The target is a GIY-YIG domain-containing protein from Bacteria candidate phyla.

Target sequence: MPSSELSVVFGYVYPLHSLANGSLYVGFTHNLKKRIAEHNKGLNRATQAYLPWELIYYEAHRNEVDARRREKYLKTTPGGRALKNMLREQFVDSHDLNHRKSTTGYA

Starting minibinder sequence: MDKLRFSFFFNPKTKIFKVKAVFTGKDEKEKEIEVEETDPKEFAKVLKKILKAVFPDKSALKERRELIKALKDIYPEEVIEELEKE

Modelled complex:
Amino acid sequence: MPSSELSVVFGYVYPLHSLANGSLYVGFTHNLKKRIAEHNKGLNRATQAYLPWELIYYEAHRNEVDARRREKYLKTTPGGRALKNMLREQFVDSHDLNHRKSTTGYA
Amino acid sequence: MDKLRFSFFFNPKTKIFKVKAVFTGKDEKEKEIEVEETDPKEFAKVLKKILKAVFPDKSALKERRELIKALKDIYPEEVIEELEKE
Repeated sequence: MPSSELSVVFGYVYPLHSLANGSLYVGFTHNLKKRIAEHNKGLNRATQAYLPWELIYYEAHRNEVDARRREKYLKTTPGGRALKNMLREQFVDSHDLNHRKSTTGYA
Repeated sequence: MDKLRFSFFFNPKTKIFKVKAVFTGKDEKEKEIEVEETDPKEFAKVLKKILKAVFPDKSALKERRELIKALKDIYPEEVIEELEKE
């Protein structure tokens, strides 16, 4: 282990949202800070064309198999749709002047 | 297999902070904690309690420290500073 003490504990699954065209990119990494910096510097071919990208959500998984399964699912069409739906529910558009939504039921 | 998963969310436009933790307890049952706050200090206090519940042993300080570093990528310094207080 060149730079760590066997403390690669988490696999991170992270969707990025493009502010340029609204698309989602789903990535996996053991070093979230380094990978996000690479994207922001335009060093990833998959994301360099639609900078800037924002990170508002990520998952930290101790179990690598679970993390890889999650990444694979989110890269599918139904997984990507589920991710967009989840993130849409967590966004509040400030120009609508909404009261905080009350959840009357639970799914 | 022991499960441990976190979901971390912060919307800087609405100032909504969310965390969800899913982990295997000592009874081998899956446990889930989910919290939403809009005040960064209150969120950090609740998140600190969640991290202590998930990592109860001092031997897990490295795991907690690694996770806090990753939180800097999404949460403002105000949250991080409160998390690092002891």

All structures and binding effects described here are computed predictions, not measurements.

## Trial 1

Is L4→D/F6→Y/L71→V predicted to be deleterious to binding?

Result: Yes, deleterious. In the starting design, binder L4 and F6 rest against target F10, and the backbone of binder L71 hydrogen-bonds to target Y58. The variant cannot be placed reliably on the target. Added polarity beside that phenylalanine may be costly, but no change is tested separately.

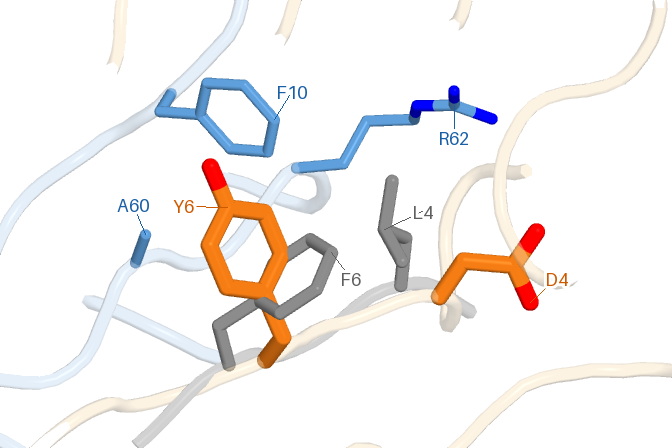
L4→D/F6→Y, overlaid on the earlier pose near target F10, A60 and R62, with old side chains gray, new ones orange and target residues blue. Dashes in these pictures mark polar contacts in a single prediction; only those that persist from model to model count as bonds in the text.

## Trial 2

Is the R5→P/E66→D variant expected to outperform the running best at binding?

Result: No, it underperforms badly. Binder R5 lies against target H61, while binder E66 only grazes the target. No dependable binding mode emerges for the variant, perhaps because proline distorts the binder's first strand, which pairs with the target's backbone.

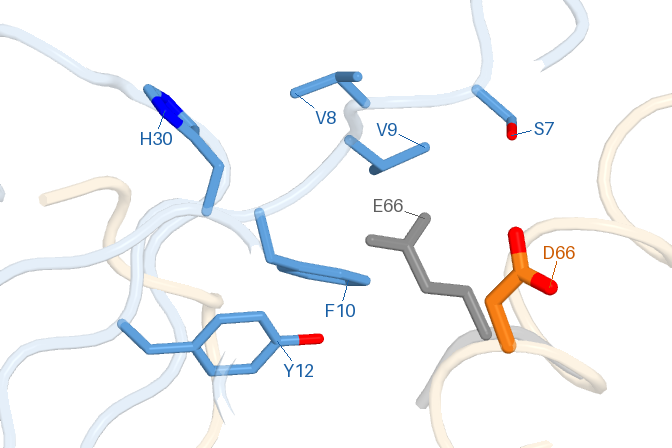
E66→D, overlaid on the earlier pose near target S7, V8, V9 and Y12.

## Trial 3

Is L67→I harmful or helpful to the modelled complex?

Result: Neither; roughly neutral. Leucine and isoleucine, both hydrophobic and alike in size, each meet target F10. Binder E66 gains a hydrogen bond to target Y12, while binder F9 loses touch with target Q90. The change is not kept.

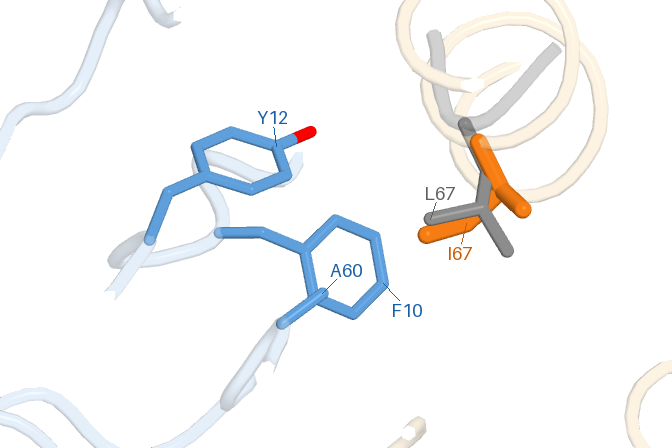
L67→I beside target F10, Y12 and A60.

## Trial 4

Is the predicted binding of F8→M/D73→N/I74→F stronger or weaker?

Result: Neither; about equal. Binder M8 preserves the backbone bond and packing with target Y58. Binder N73 still touches target K33 but loses the hydrogen bond to its backbone, and binder F74 trades contact with target Y57 for L55. The starting design remains the running best.

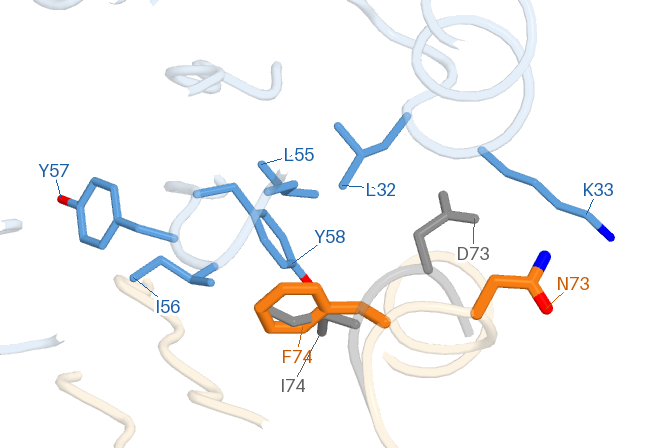
D73→N/I74→F beside target K33, L55, I56, Y57 and Y58.

## Trial 5

Is L4→K/E63→W/L71→R deleterious to computed binding?

Result: Yes, severely. Binder L4 originally contacts target F10 and R62, and binder E63 forms a salt bridge with that arginine. The variant has no trustworthy placement. Removing the acid and adding a lysine near target R62 could turn attraction into repulsion, though binder R71 may also contribute.

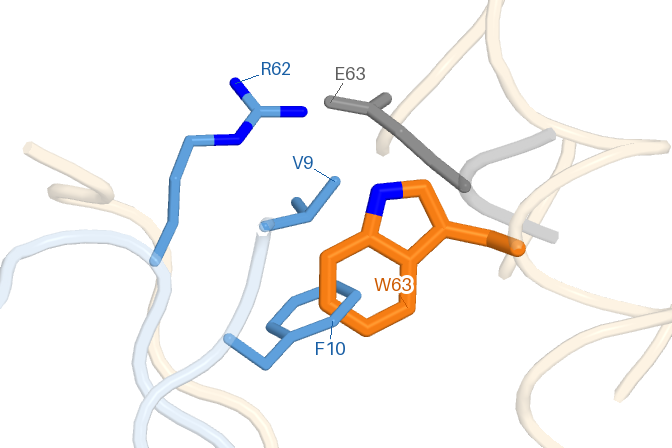
E63→W, overlaid on the earlier pose near target V9, F10 and R62.

## Trial 6

Does the L4→V variant outperform the running best in predicted binding?

Result: No, it underperforms. Leucine touches target F10 and R62 and pairs with the latter's backbone, whereas valine holds no lasting contact. The binder shifts, and its own F10 loses a backbone bond to target I56. Leucine's extra reach seems to help anchor the strand.

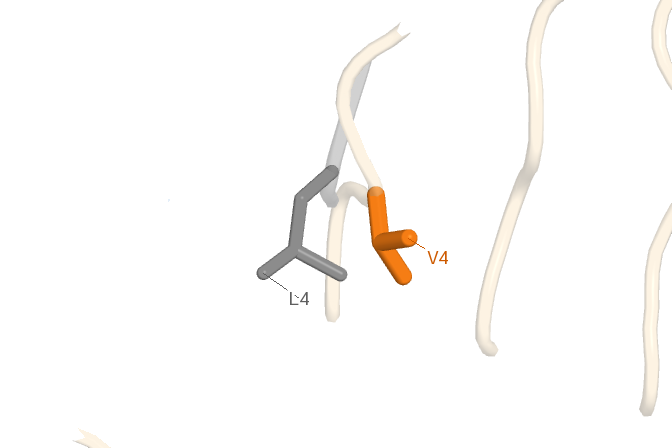
L4→V, with the old binder overlaid on the new pose and no target residue near enough to draw.

## Trial 7

Is A70→S predicted to harm or help the complex?

Result: It helps. Binder A70 already touches target Y12 and bonds to target Y58 through its backbone. Serine keeps both interactions and adds packing and another hydrogen bond with Y58, suggesting that a small hydroxyl suits the space by these tyrosines. This variant becomes the running best.

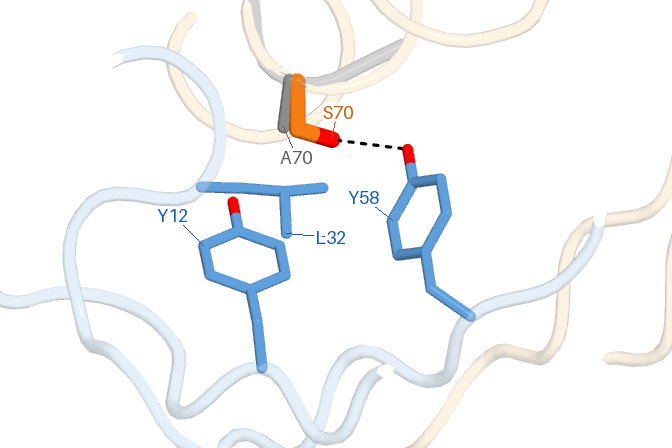
A70→S beside target Y12, L32 and Y58.

## Trial 8

Which word fits the modelled binding of F8→M/K18→S: stronger or weaker?

Result: Much weaker. Binder M8 still engages target Y58, but binder S18 gives up the lysine's contact with target Q90. Despite new contacts elsewhere, the backbones of binder S70 and L71 lose their bonds to target Y58. Methionine is tolerated in trial 4, which casts suspicion on K18→S without isolating it.

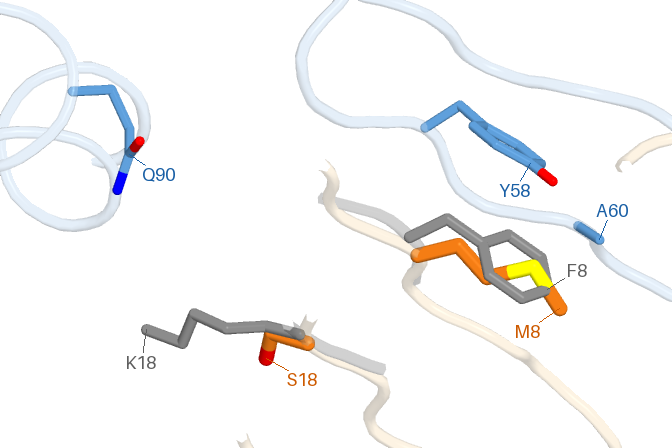
F8→M/K18→S beside target Y58, A60 and Q90.

## Trial 9

Is R5→L/F8→W expected to be deleterious to binding?

Result: Yes, deleterious. Binder L5 adds contact with target E59, and binder W8 stays against target Y58. However, binder L71 loses its bond to that tyrosine, and binder I74 parts from target I56. The larger ring may nudge the binder's second helix aside.

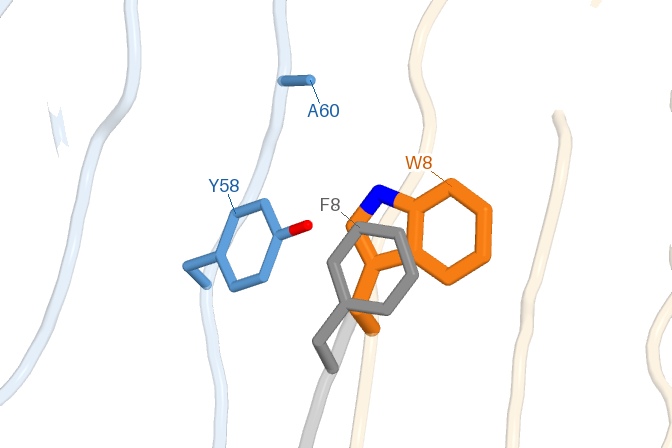
F8→W beside target Y58 and A60.

## Trial 10

Is R5→L/F10→Y/L67→I predicted to outperform the running best at binding?

Result: Yes, it outperforms. Binder L5, Y10 and I67 keep their predecessors' contacts with target H61, I56 and F10, respectively, and binder E66 now also meets target F10. Such similar contacts do little to explain the gain. All three changes are carried forward.

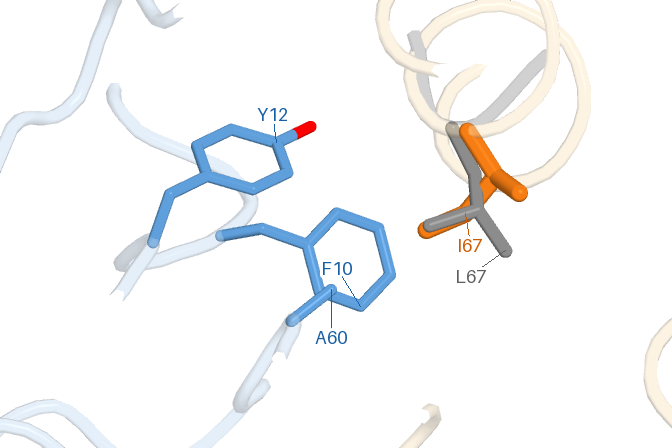
L67→I with target F10, Y12 and A60.

## Trial 11

Is F6→W/F8→Y harmful or helpful to the computed complex?

Result: Very harmful. Binder F6 and F8 make backbone bonds with target A60 and Y58, but the variant's position on the target is uncertain. Enlarging two side chains on the same face of the strand may crowd this pairing.

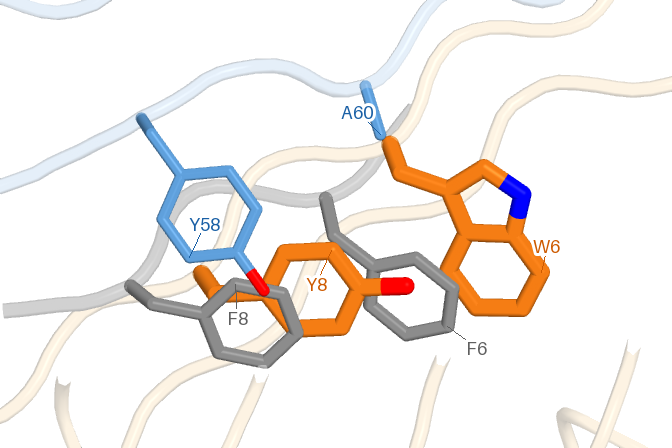
F6→W/F8→Y beside target Y58 and A60.

## Trial 12

Does N11→T/E63→D/I74→T make predicted binding stronger or weaker?

Result: Far weaker. Binder D63 retains the salt bridge to target R62, and binder T11 only brushes the target. Binder T74 touches target L55 instead of I56 and Y58, while binder L71 loses its bond to target Y58. Reduced hydrophobic packing at position 74 is a plausible cause, though it is not isolated.

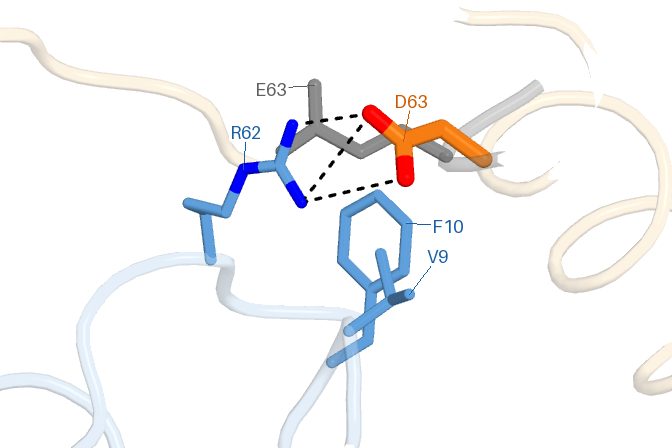
E63→D beside target V9, F10 and R62.

## Trial 13

Is F6→L deleterious to modelled binding?

Result: No, it is neutral. The backbone bond to target A60 survives, so the ring appears dispensable. Binder S7 gains contact with target E59, and binder F55 with target F10. The running best keeps F6.

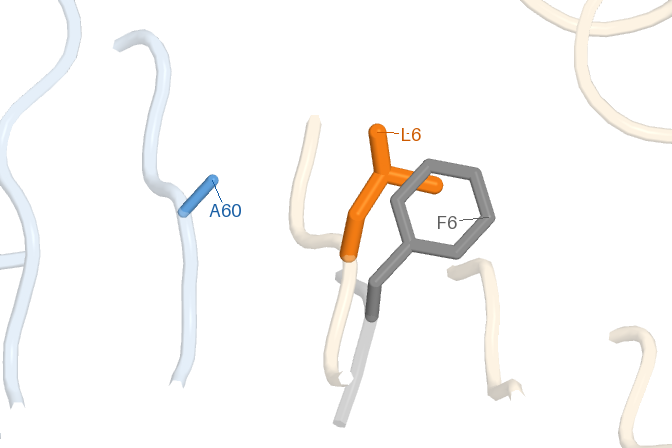
F6→L beside target A60.

## Trial 14

Does F6→L/S7→F/T14→G outperform the running best in computed binding?

Result: No, it underperforms. Binder F7 reaches target M86 as well as Y57, while binder G14 loses a faint contact with target D93. Binder L71 and D73 lose hydrogen bonds to target Y58 and K33. Since F6→L alone is neutral, the cost probably involves one or both of the other changes.

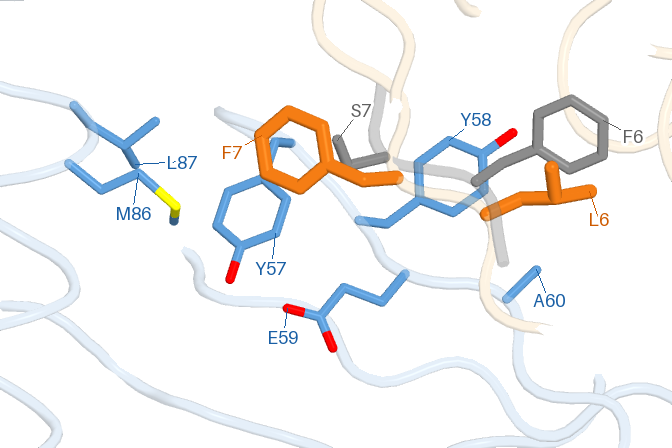
F6→L/S7→F beside target Y57, A60 and M86.

## Trial 15

Is L4→Q/F8→Y/D73→Y expected to harm or help the complex?

Result: It harms it greatly. Binder L4, F8 and D73 normally engage target R62, Y58 and K33, respectively, spanning the interface. With no reliable structure for the variant complex, contacts cannot show which change matters most.

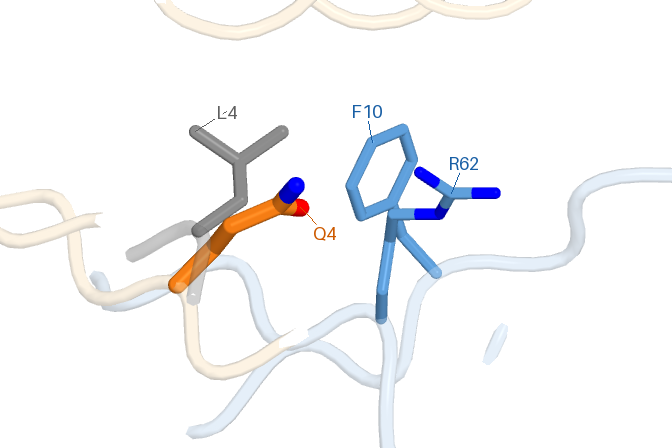
L4→Q beside target F10 and R62.

## Trial 16

Is F6→L/I67→F predicted to bind more strongly or more weakly?

Result: Much more weakly. Binder L6 keeps its backbone bond, and binder F67 reaches target Y12 and A60 as well as F10. Yet binder E63 and E66 lose target F10, and binder S70 loses target Y12. Given trial 13, the new ring is the likely cause, perhaps by displacing its neighbours.

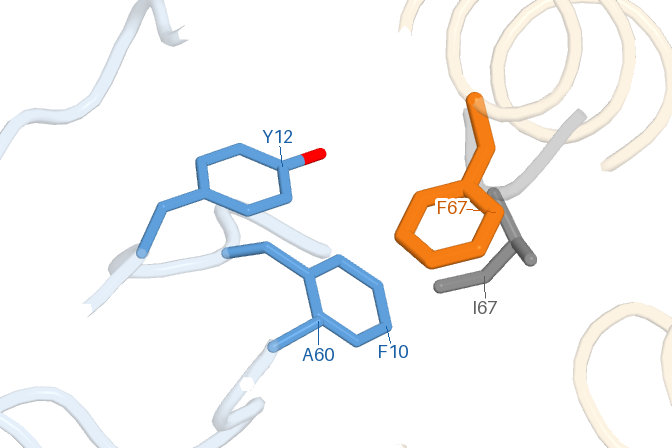
I67→F beside target F10, Y12 and A60.

## Trial 17

Is D2→G/D73→V deleterious to predicted binding?

Result: No; it is advantageous. Binder D2 scarcely reaches target R62, whereas glycine hydrogen-bonds to it through the backbone. Binder V73 gives up a hydrogen bond to target K33 but nestles among target L32, K33, I36 and L55, a largely hydrophobic patch that plausibly suits valine better than aspartate. Both changes are kept, and neither can take sole credit.

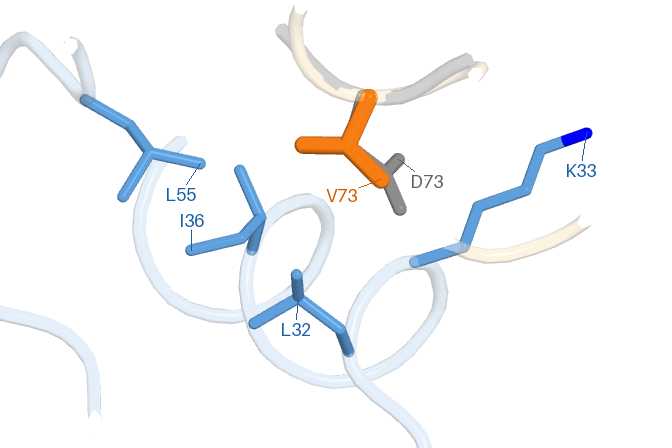
D73→V beside target L32, K33, I36 and L55.

## The overall best

The best design carries D2→G/R5→L/F10→Y/L67→I/A70→S/D73→V and is predicted to bind far better than the starting design.

Final sequence: MGKLLFSFFYNPKTKIFKVKAVFTGKDEKEKEIEVEETDPKEFAKVLKKILKAVFPDKSALKERREIIKSLKVIYPEEVIEELEKE

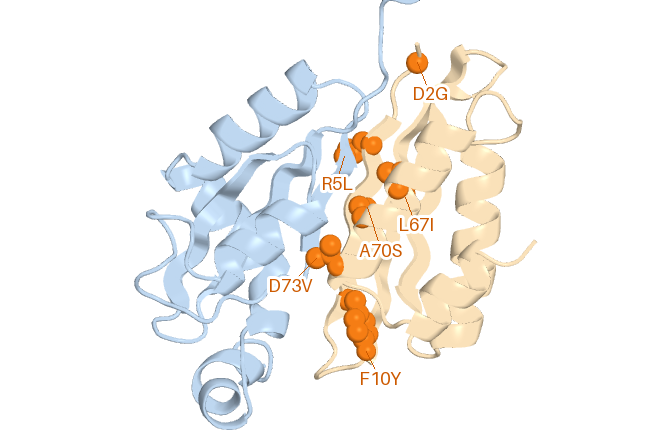
The whole final complex, with the target pale blue, the binder pale orange and side chains that differ from the start as orange spheres.

## What does this target want from a binder?

The predictions favor a strand whose positions 4, 6, 8 and 10 pair with the backbone of target R62, A60, Y58 and I56. Leucine is preferred at binder position 4, where even valine falls short. Position 6 accepts phenylalanine or leucine, and phenylalanine is the safest choice at 8.

Along the binder's second helix, they favor an acid at 63 facing target R62, leucine or isoleucine at 67 against target F10, and a hydrophobic residue at 74 over target I56 and Y58. Serine at 70, bonding to target Y58, is the only gain traced to a single change. Valine at 73 and glycine at 2 are supported as a pair.

The predictions disfavor proline in the pairing strand, polar residues at binder position 4, larger rings at 8, phenylalanine at 67 and threonine at 74, although these warnings come from combined changes. Every variant seen to lose the bond between the backbone of binder L71 and target Y58 fares worse, so new contacts are unlikely to pay if they unseat the helix.